Researcher: The target is an EfeO-type cupredoxin-like domain-containing protein from an unclassified Bdellovibrio: MKKIFIALVAILNLQIAYAKDKPQTISLSVTENGFEPSEIKVKPGTHVILKVTRKTDQTCATEIQIKEKKIKQKLDKDKVATVDIGTLQKGDIRFACGMDMISGHIIAE

The starting antibody Fv, with its heavy (HC) and light (LC) chains each numbered sequentially, is: VH: QVQLKESGPGLVAPSQSLSITCTVSGFSLTYYSVHWVRQPPGKGLEWLGVITGGGSKNYNSALMSRLSINRDNSKSQVFLKLNSLQTDDTAIYYCARDPNPSPIGFGYWGQGTLVTVSA VL: DIQMTQSPASLSASVGETVTITCRASENINNMLAWYQHKQGKSPQLLVYNAKNLAEGVPSRFSGSGSGTQFSLKINSLQPEDFGSYYCQHKMKYPSTFGGGTKLEIK

Predicted structure:
């Protein structure tokens, strides 16, 4: 009885740790209205991967930048760009077009 | 409620510097761009410059040697400084908010403050 | 820098008339154009964004059109409160310059 309970607790702890290490993939589009969504909420400690697709030529966002992470990446029309943000601490990460005219936020709280 | 309010000196002598403060409420300066626009008497609107949510700055090309824009995020204030004033710098000065994430245009404006440059 | 040429510089019209104001950009600005109304003693007010979209609270008698380098603001059935100055502005890149303005006066 006690040995089985200890083994079950250990298995549950490994599953919880495995789930916390898995990256969260978030889709992000660029439209004539800017970044969609423009606000993304995650839990602190989440590893975030953005899948970014520019769907229009009528935008300044032919490039995405995240200055806090030193990320700058071209967004070819109708092609998915994969942007690995890494593991986020509690706070607010701003992403913007290359000219810093439109933006969005990833909020870890 | 989103609000912007300009506070300036009113009357300034030529060759001196102009300092105007835009105090904002109802939004964070780190989320939204603030622009400066002026209108000289009898003339049209003139875009002066911007400070973005990310802190990037861009200026009117004709004024960039005399113009600077700074902010204090903790005080919700944006500052305009224009050096080496001339009488044709007389204008009503406005601050305005550019909404993010969309490039909608300036939906929120301050009331404006008149600055007269005269001896 | 992108130059915005606005015409006419002034326009006289009567209440009930329809008027059109034009704006030309020196290079392609896609649909990234805004229209503003500015009355003496007041702050400018946004009328149209993205060339064609009415801002909140703007009467449907206002409409914007165009893309690329040629744009128009149309005001149907002019009302007394529509007299004042009108400005276009591009938002394609910085500097985000204004047109020279159109003063709309009662005839």
């Amino acid at each position: 009885m006690k040995k089985i309970f200890i083994a079950l607790v250990a298995i549950l702890n490994l599953q919880i740790a495995y789930a916390k290490d898995k990256p969260q993939t978030i889709s992000l589009s660029v439209t004539e209205n800017g970044f969609e969504p423009s606000e993304i909420k995650v839990k602190p400690g989440t590893h975030v991967i953005l899948k970014v697709t520019r769907k229009t030529d009528q935008t300044c966002a032919t490039e995405i930048q995240i200055k806090e992470k030193k990320i700058k990446q071209k967004l070819d029309k109708d092609k998915v760009a994969t942007v690995d943000i890494g593991t986020l601490q509690k706070g607010d990460i701003r992403f913007a077009c290359g000219m810093d005219m439109i933006s969005g936020h990833i909020i870890a709280e | 409620q989103v609000q912007l309010k300009e506070s300036g000196p009113g009357l300034v002598a030529p060759s001196q510097s102009l300092s105007i403060t835009c105090t904002v409420s109802g939004f964070s300066l780190t989320y939204y761009s603030v622009h400066w626009v002026r209108q000289p008497p009898g003339k049209g609107l003139e875009w002066l410059g911007v400070i973005t949510g990310g802190g990037s700055k861009n200026y009117n090309s004709a004024l960039m040697s005399r113009l600077s824009i700074n902010r204090d995020n903790s005080k919700s204030q944006v500052f305009l400084k224009l050096n080496s004033l001339q009488t044709d710098d007389t204008a009503i000065y406005y601050c305005a908010r550019d909404p993010n994430p969309s490039p909608i245009g300036f939906g929120y404006w301050g009331q404006g403050t008149l600055v007269t440059v005269s001896a | 820098d992108i130059q915005m040429t606005q015409s006419p510089a002034s326009l006289s019209a009567s209440v009930g008339e329809t008027v059109t104001i034009t704006c030309r950009a020196s290079e392609n600005i896609n649909n990234m154009l805004a229209w503003y109304q500015h009355k003496q003693g007041k702050s400018p007010q946004l009328l149209v964004y993205n060339a064609k979209n009415l801002a909140e609270g703007v009467p449907s008698r206002f409409s914007g059109s165009g893309s690329g380098t040629q744009f128009s603001l149309k005001i149907n059935s002019l009302q007394p409160e529509d007299f004042g100055s009108y400005y276009c502005q591009h938002k394609m890149k910085y500097p985000s310059t204004f047109g020279g303005g159109t003063k709309l006066e009662i005839k």

Modeller: All structures and binding outcomes here are computed, not measured.

Researcher: What happens with HC Y31T, T52K and P103E plus LC Y94F?

Modeller: This mutant is predicted to bind far more weakly than the start. HC Tyr31 hydrogen-bonds to target Asp92, HC Thr52 to target Asp100, and HC Pro103 and LC Tyr94 rest on target Ile102 and Met101. With all four replaced, no reliable complex emerges, and the blame cannot be divided.

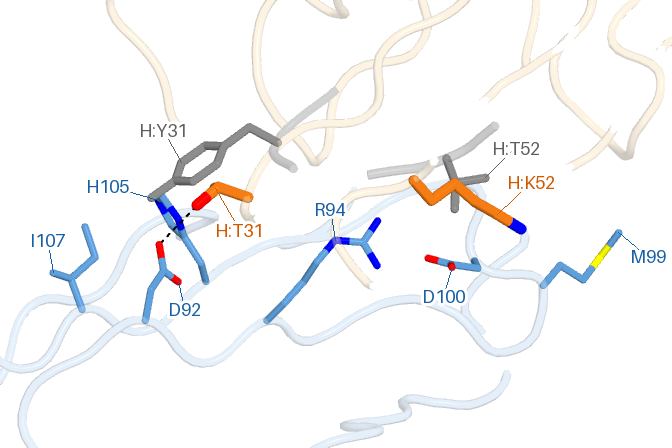
HC Y31T and T52K near target Asp92, Asp100 and His105, with old side chains gray, new ones orange and target residues blue. Here and below, any dashes link polar atoms that lie close in one sampled model; the discussion ignores those that don't recur across predictions.

Researcher: And HC T52I alone, in CDR-H2?

Modeller: It too is predicted to bind far more weakly. Threonine packs against target Asp100 and hydrogen-bonds to it, whereas the isoleucine mutant has no trustworthy pose. The carboxylate probably needs that small polar partner.

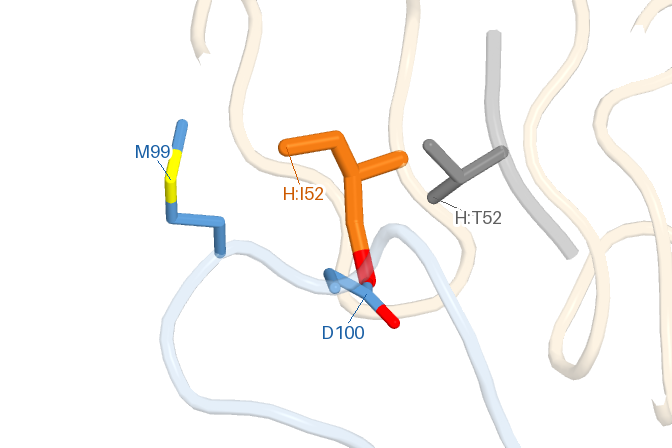
HC T52I beside target Met99 and Asp100.

Researcher: What about HC Y31W, S33N and S56F with LC N30S?

Modeller: The mutant is predicted to bind more tightly and becomes the incumbent. In CDR-H1, Trp31 keeps tyrosine's contacts with target Asp92 and His105 while also covering Glu39 and Ile107, and HC Asn33 adds a hydrogen bond to the target's Met101 backbone. Meanwhile HC Phe56 gives up hydrogen bonds to target Lys67 and Asp100, and LC Ser30 loses one to the target's Asp57 backbone. The gains apparently outweigh the losses, though this mutant isolates none of them.

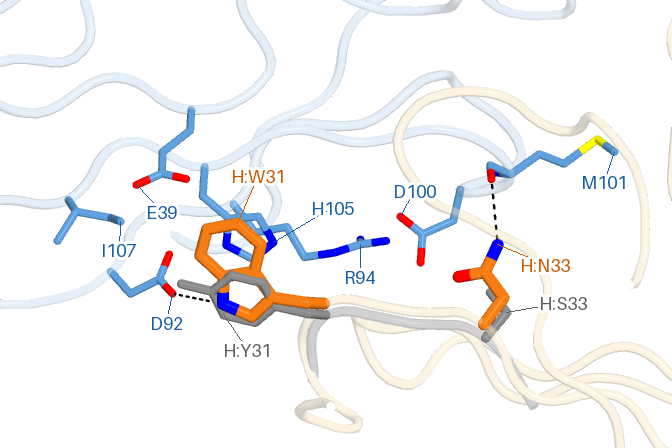
HC Y31W and S33N with target Glu39, Asp92, Met101, His105 and Ile107.

Researcher: How does LC Y94D fare in CDR-L3?

Modeller: It is predicted to bind more weakly. Tyrosine lies against target Met101, but aspartate makes no lasting contact. A short, charged side chain is probably poor cover for a greasy methionine.

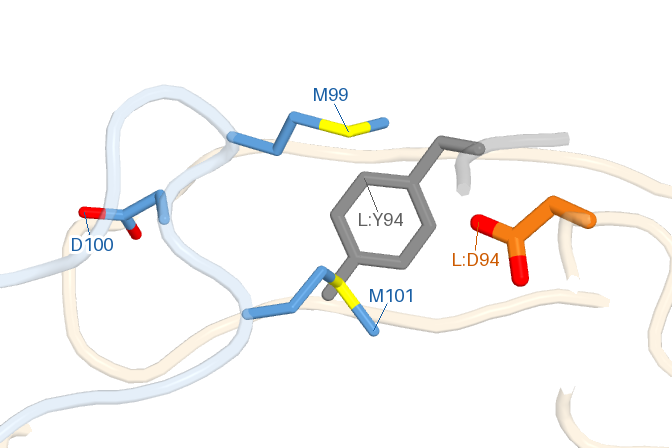
LC Y94D near target Met99, Asp100 and Met101.

Researcher: Suppose we combine HC T30D, W31E and F56K with LC Y94M.

Modeller: Much weaker binding is predicted, with no dependable pose. HC Thr30 only grazes the target, but the other substitutions remove rings that pack on target His105, Asp100 and Met101. HC Glu31 might also be repelled by target Glu39 and Asp92.

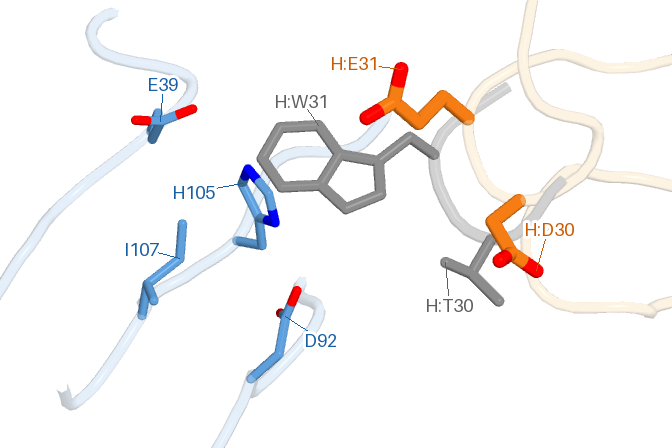
HC W31E and T30D near target Glu39, Asp92, His105 and Ile107.

Researcher: What do HC G53L and S102T do alongside LC N31D and Y94N?

Modeller: Together they are predicted to bind far more weakly. In the incumbent, HC Gly53 and LC Asn31 just brush target Arg94 and Gln58, while HC Ser102 and LC Tyr94 pack on target Asn33 and Met101. The mutant's placement is too uncertain to show which change matters.

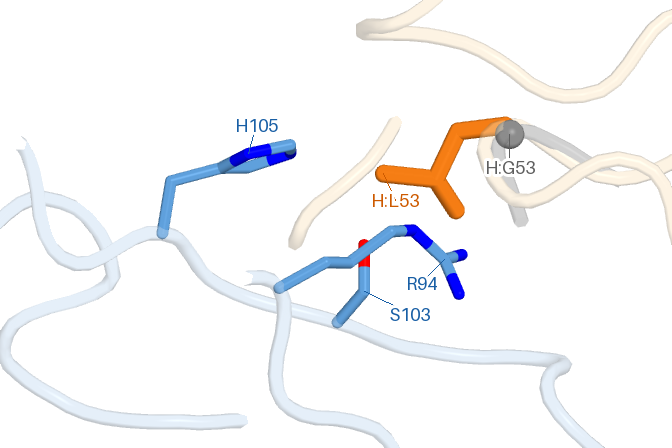
HC G53L, overlaid on the incumbent's pose, near target Arg94, Ser103 and His105.

Researcher: What if we revert one position with HC W31Y?

Modeller: The revertant is predicted to bind much more weakly. Tyrosine still hydrogen-bonds to target Asp92, but the packing on Glu39, His105 and Ile107 goes, as do contacts made by HC Ser102 and LC Met32. This isolates tryptophan's value in the incumbent, which probably comes from its broader ring.

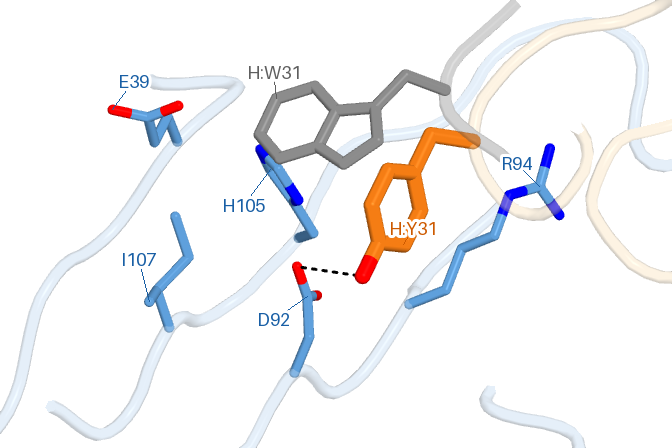
HC W31Y with target Glu39, Asp92, His105 and Ile107.

Researcher: And HC S102I, in CDR-H3?

Modeller: Weaker binding is the prediction. Serine sits snugly against target Asn33, while isoleucine hardly reaches it. A bulky hydrophobic group seems ill suited to this polar loop.

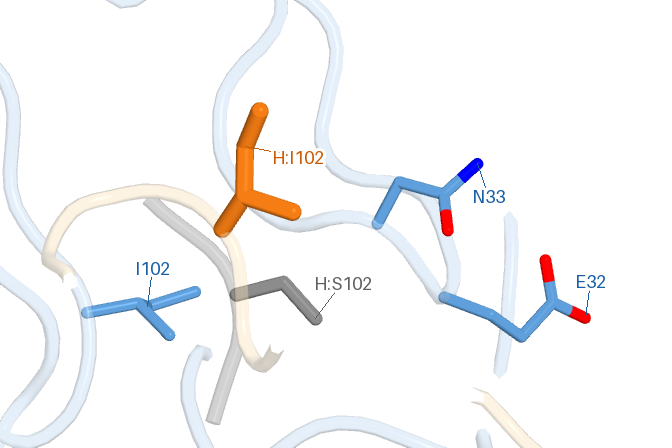
HC S102I near target Glu32, Asn33 and Ile102.

Researcher: How about HC G53D, P101L and P103V with LC S30Y?

Modeller: That mutant is predicted to bind far more weakly. HC Asp53 gains a salt bridge to target Arg94 and a hydrogen bond to Ser103, but sits near the like-charged Asp100. The HC prolines' packing on target Ser38 and Ile102 fades to glancing contact, while LC Tyr30 packs on target Gln58 as serine does. Repulsion and a looser CDR-H3 could both contribute.

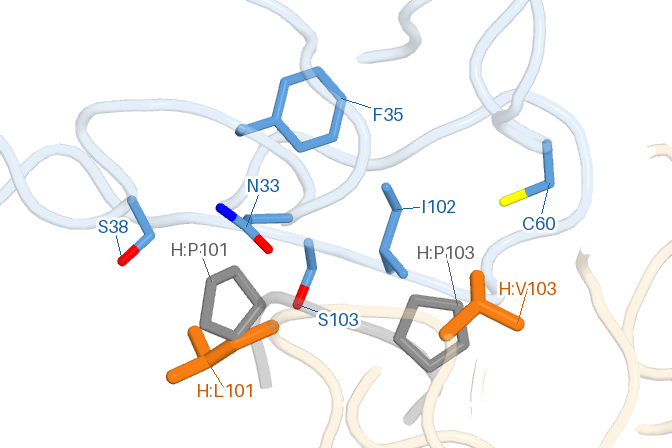
HC P101L and P103V near target Asn33, Ser38, Cys60 and Ile102.

Researcher: What does HC F56T do?

Modeller: It is predicted to bind more tightly, making it the new incumbent. Phenylalanine only packs on target Asp100. Threonine does that and also hydrogen-bonds to target Lys67 and Asp100, like the original serine, so a hydroxyl appears to suit this charged pair better. Elsewhere, packing on target Gln58 shifts from LC Ser30 to LC Asn31.

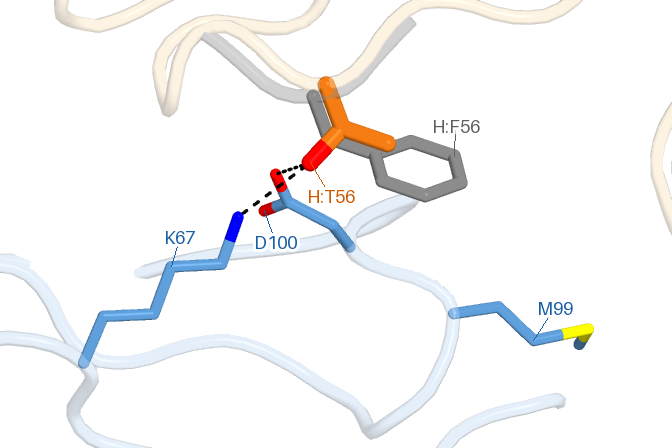
HC F56T with target Lys67, Met99 and Asp100.

Researcher: Take HC W31K, T52H and G55Y with LC S96F.

Modeller: The mutant is predicted to bind far more weakly and finds no convincing pose. It removes HC Trp31 and Thr52, each already costly to replace alone. It also adds rings where HC Gly55 and LC Ser96 skim target Asp100 and Met101, with effects that cannot be separated.

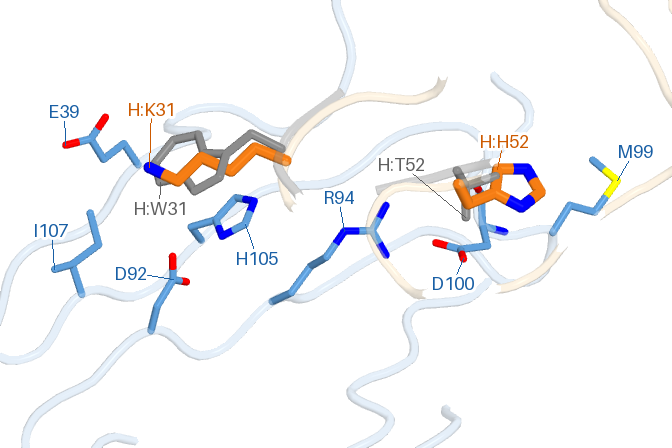
HC W31K and T52H, overlaid on the incumbent's pose, near target Glu39, Asp92, Asp100 and His105.

Researcher: And LC S30K, in CDR-L1?

Modeller: Tighter binding is predicted, and this mutant takes over as incumbent. Serine scarcely meets the target, whereas lysine packs along target Gln58 and hydrogen-bonds to the backbone of Asp57 and Thr59. Its length probably brings its amine within reach of those carbonyls. Neighbouring LC Asn31 now bonds to target Gln58 through its backbone instead of its side chain.

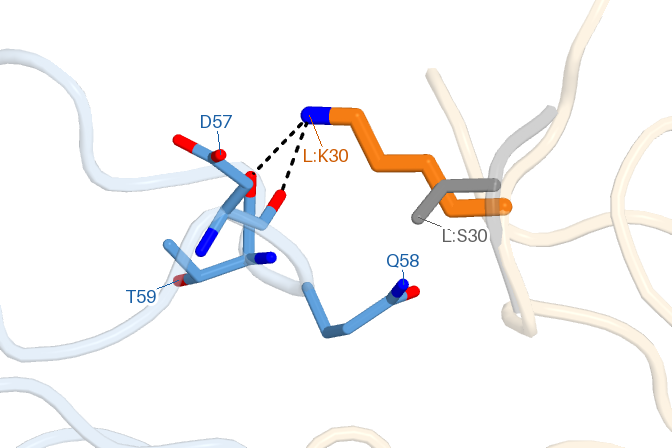
LC S30K with target Asp57, Gln58 and Thr59.

Researcher: What comes of HC T52I, P101V and S102L plus LC Y94K?

Modeller: They are predicted to bind much more weakly, without a credible complex. The replaced residues contact target Asp100, Ser38, Asn33 and Met101, respectively. HC T52I was damaging alone, so it may be enough to explain this.

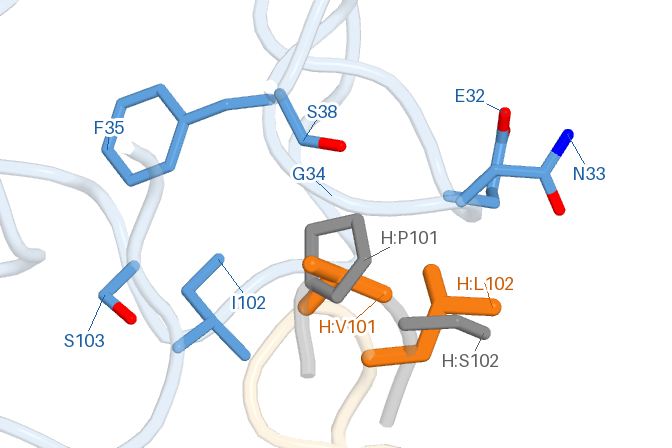
HC P101V and S102L near target Glu32, Asn33, Ser38 and Ile102.

Researcher: How does HC P101I do by itself?

Modeller: It is predicted to bind more weakly. The contacts don't explain why: isoleucine packs on target Ser38 as proline does, and HC Asn100 even gains a backbone hydrogen bond with target Ser103. Proline's rigidity may help hold the loop in shape.

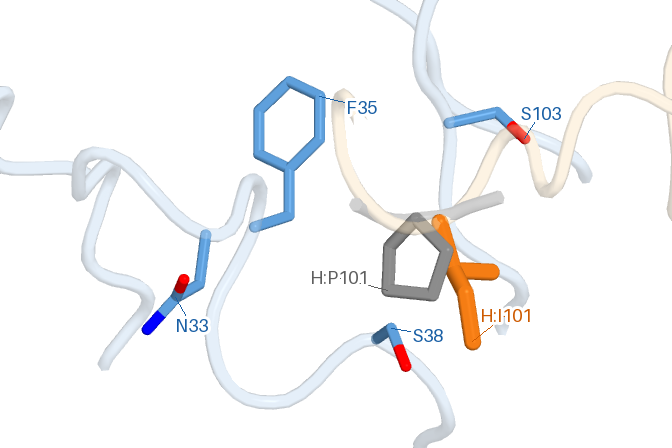
HC P101I near target Asn33, Phe35, Ser38 and Ser103.

Researcher: What about HC G54Y?

Modeller: Predicted binding is about the same, so the incumbent stays. Glycine makes only faint contact, while tyrosine packs on target Gln65, Lys67, Arg94, Ala96 and Asp100 and adds hydrogen bonds, mostly to the backbone. However, HC Thr56 loses its hold on target Asp100, which may cancel the gain.

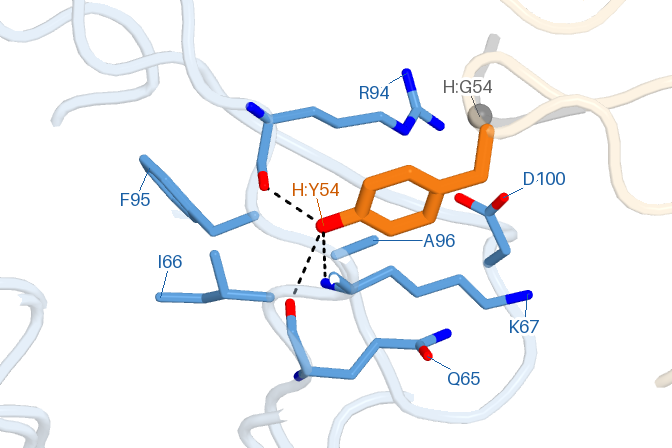
HC G54Y among target Gln65, Lys67, Arg94, Ala96 and Asp100.

Researcher: And LC M92L?

Modeller: It is predicted to bind about as tightly as the incumbent and is not kept. Either side chain merely brushes target Cys60, Met99 and Met101, so this conservative swap has little to alter.

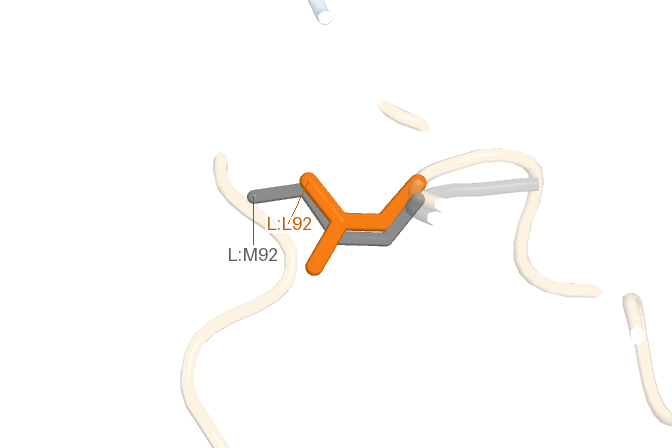
LC M92L, with no target residue close enough to be drawn.

Researcher: Which design is best overall?

Modeller: The incumbent carrying HC Y31W, S33N and S56T with LC N30K, relative to the start. It is predicted to bind far more tightly than the starting Fv, with a confidently modelled interface.

Its sequence is: VH: QVQLKESGPGLVAPSQSLSITCTVSGFSLTWYNVHWVRQPPGKGLEWLGVITGGGTKNYNSALMSRLSINRDNSKSQVFLKLNSLQTDDTAIYYCARDPNPSPIGFGYWGQGTLVTVSA VL: DIQMTQSPASLSASVGETVTITCRASENIKNMLAWYQHKQGKSPQLLVYNAKNLAEGVPSRFSGSGSGTQFSLKINSLQPEDFGSYYCQHKMKYPSTFGGGTKLEIK

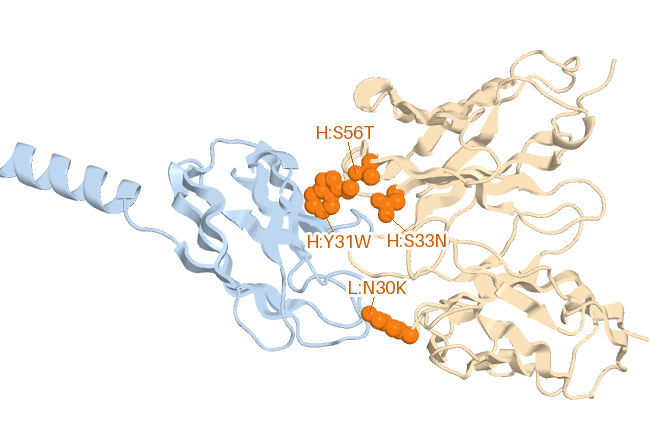
The whole final complex, with the target pale blue, the binder pale orange and side chains that differ from the start as orange spheres.

Researcher: So what does this target want from a binder?

Modeller: The predictions favor tryptophan at HC 31, spanning target Glu39, Asp92, His105 and Ile107, and small hydroxyl side chains at HC 52 and 56 around target Asp100. They also favor lysine at LC 30 to reach the target's Asp57–Thr59 backbone, tyrosine at LC 94 against target Met101, and the original Pro101 and Ser102 in CDR-H3. HC Asn33 and Pro103 make contacts too, but neither is varied alone.

They disfavor a smaller ring at HC 31, isoleucine at HC 52, 101 or 102, phenylalanine at HC 56 and aspartate at LC 94. Extra contacts, as at HC 54, need not improve predicted binding when they displace existing ones.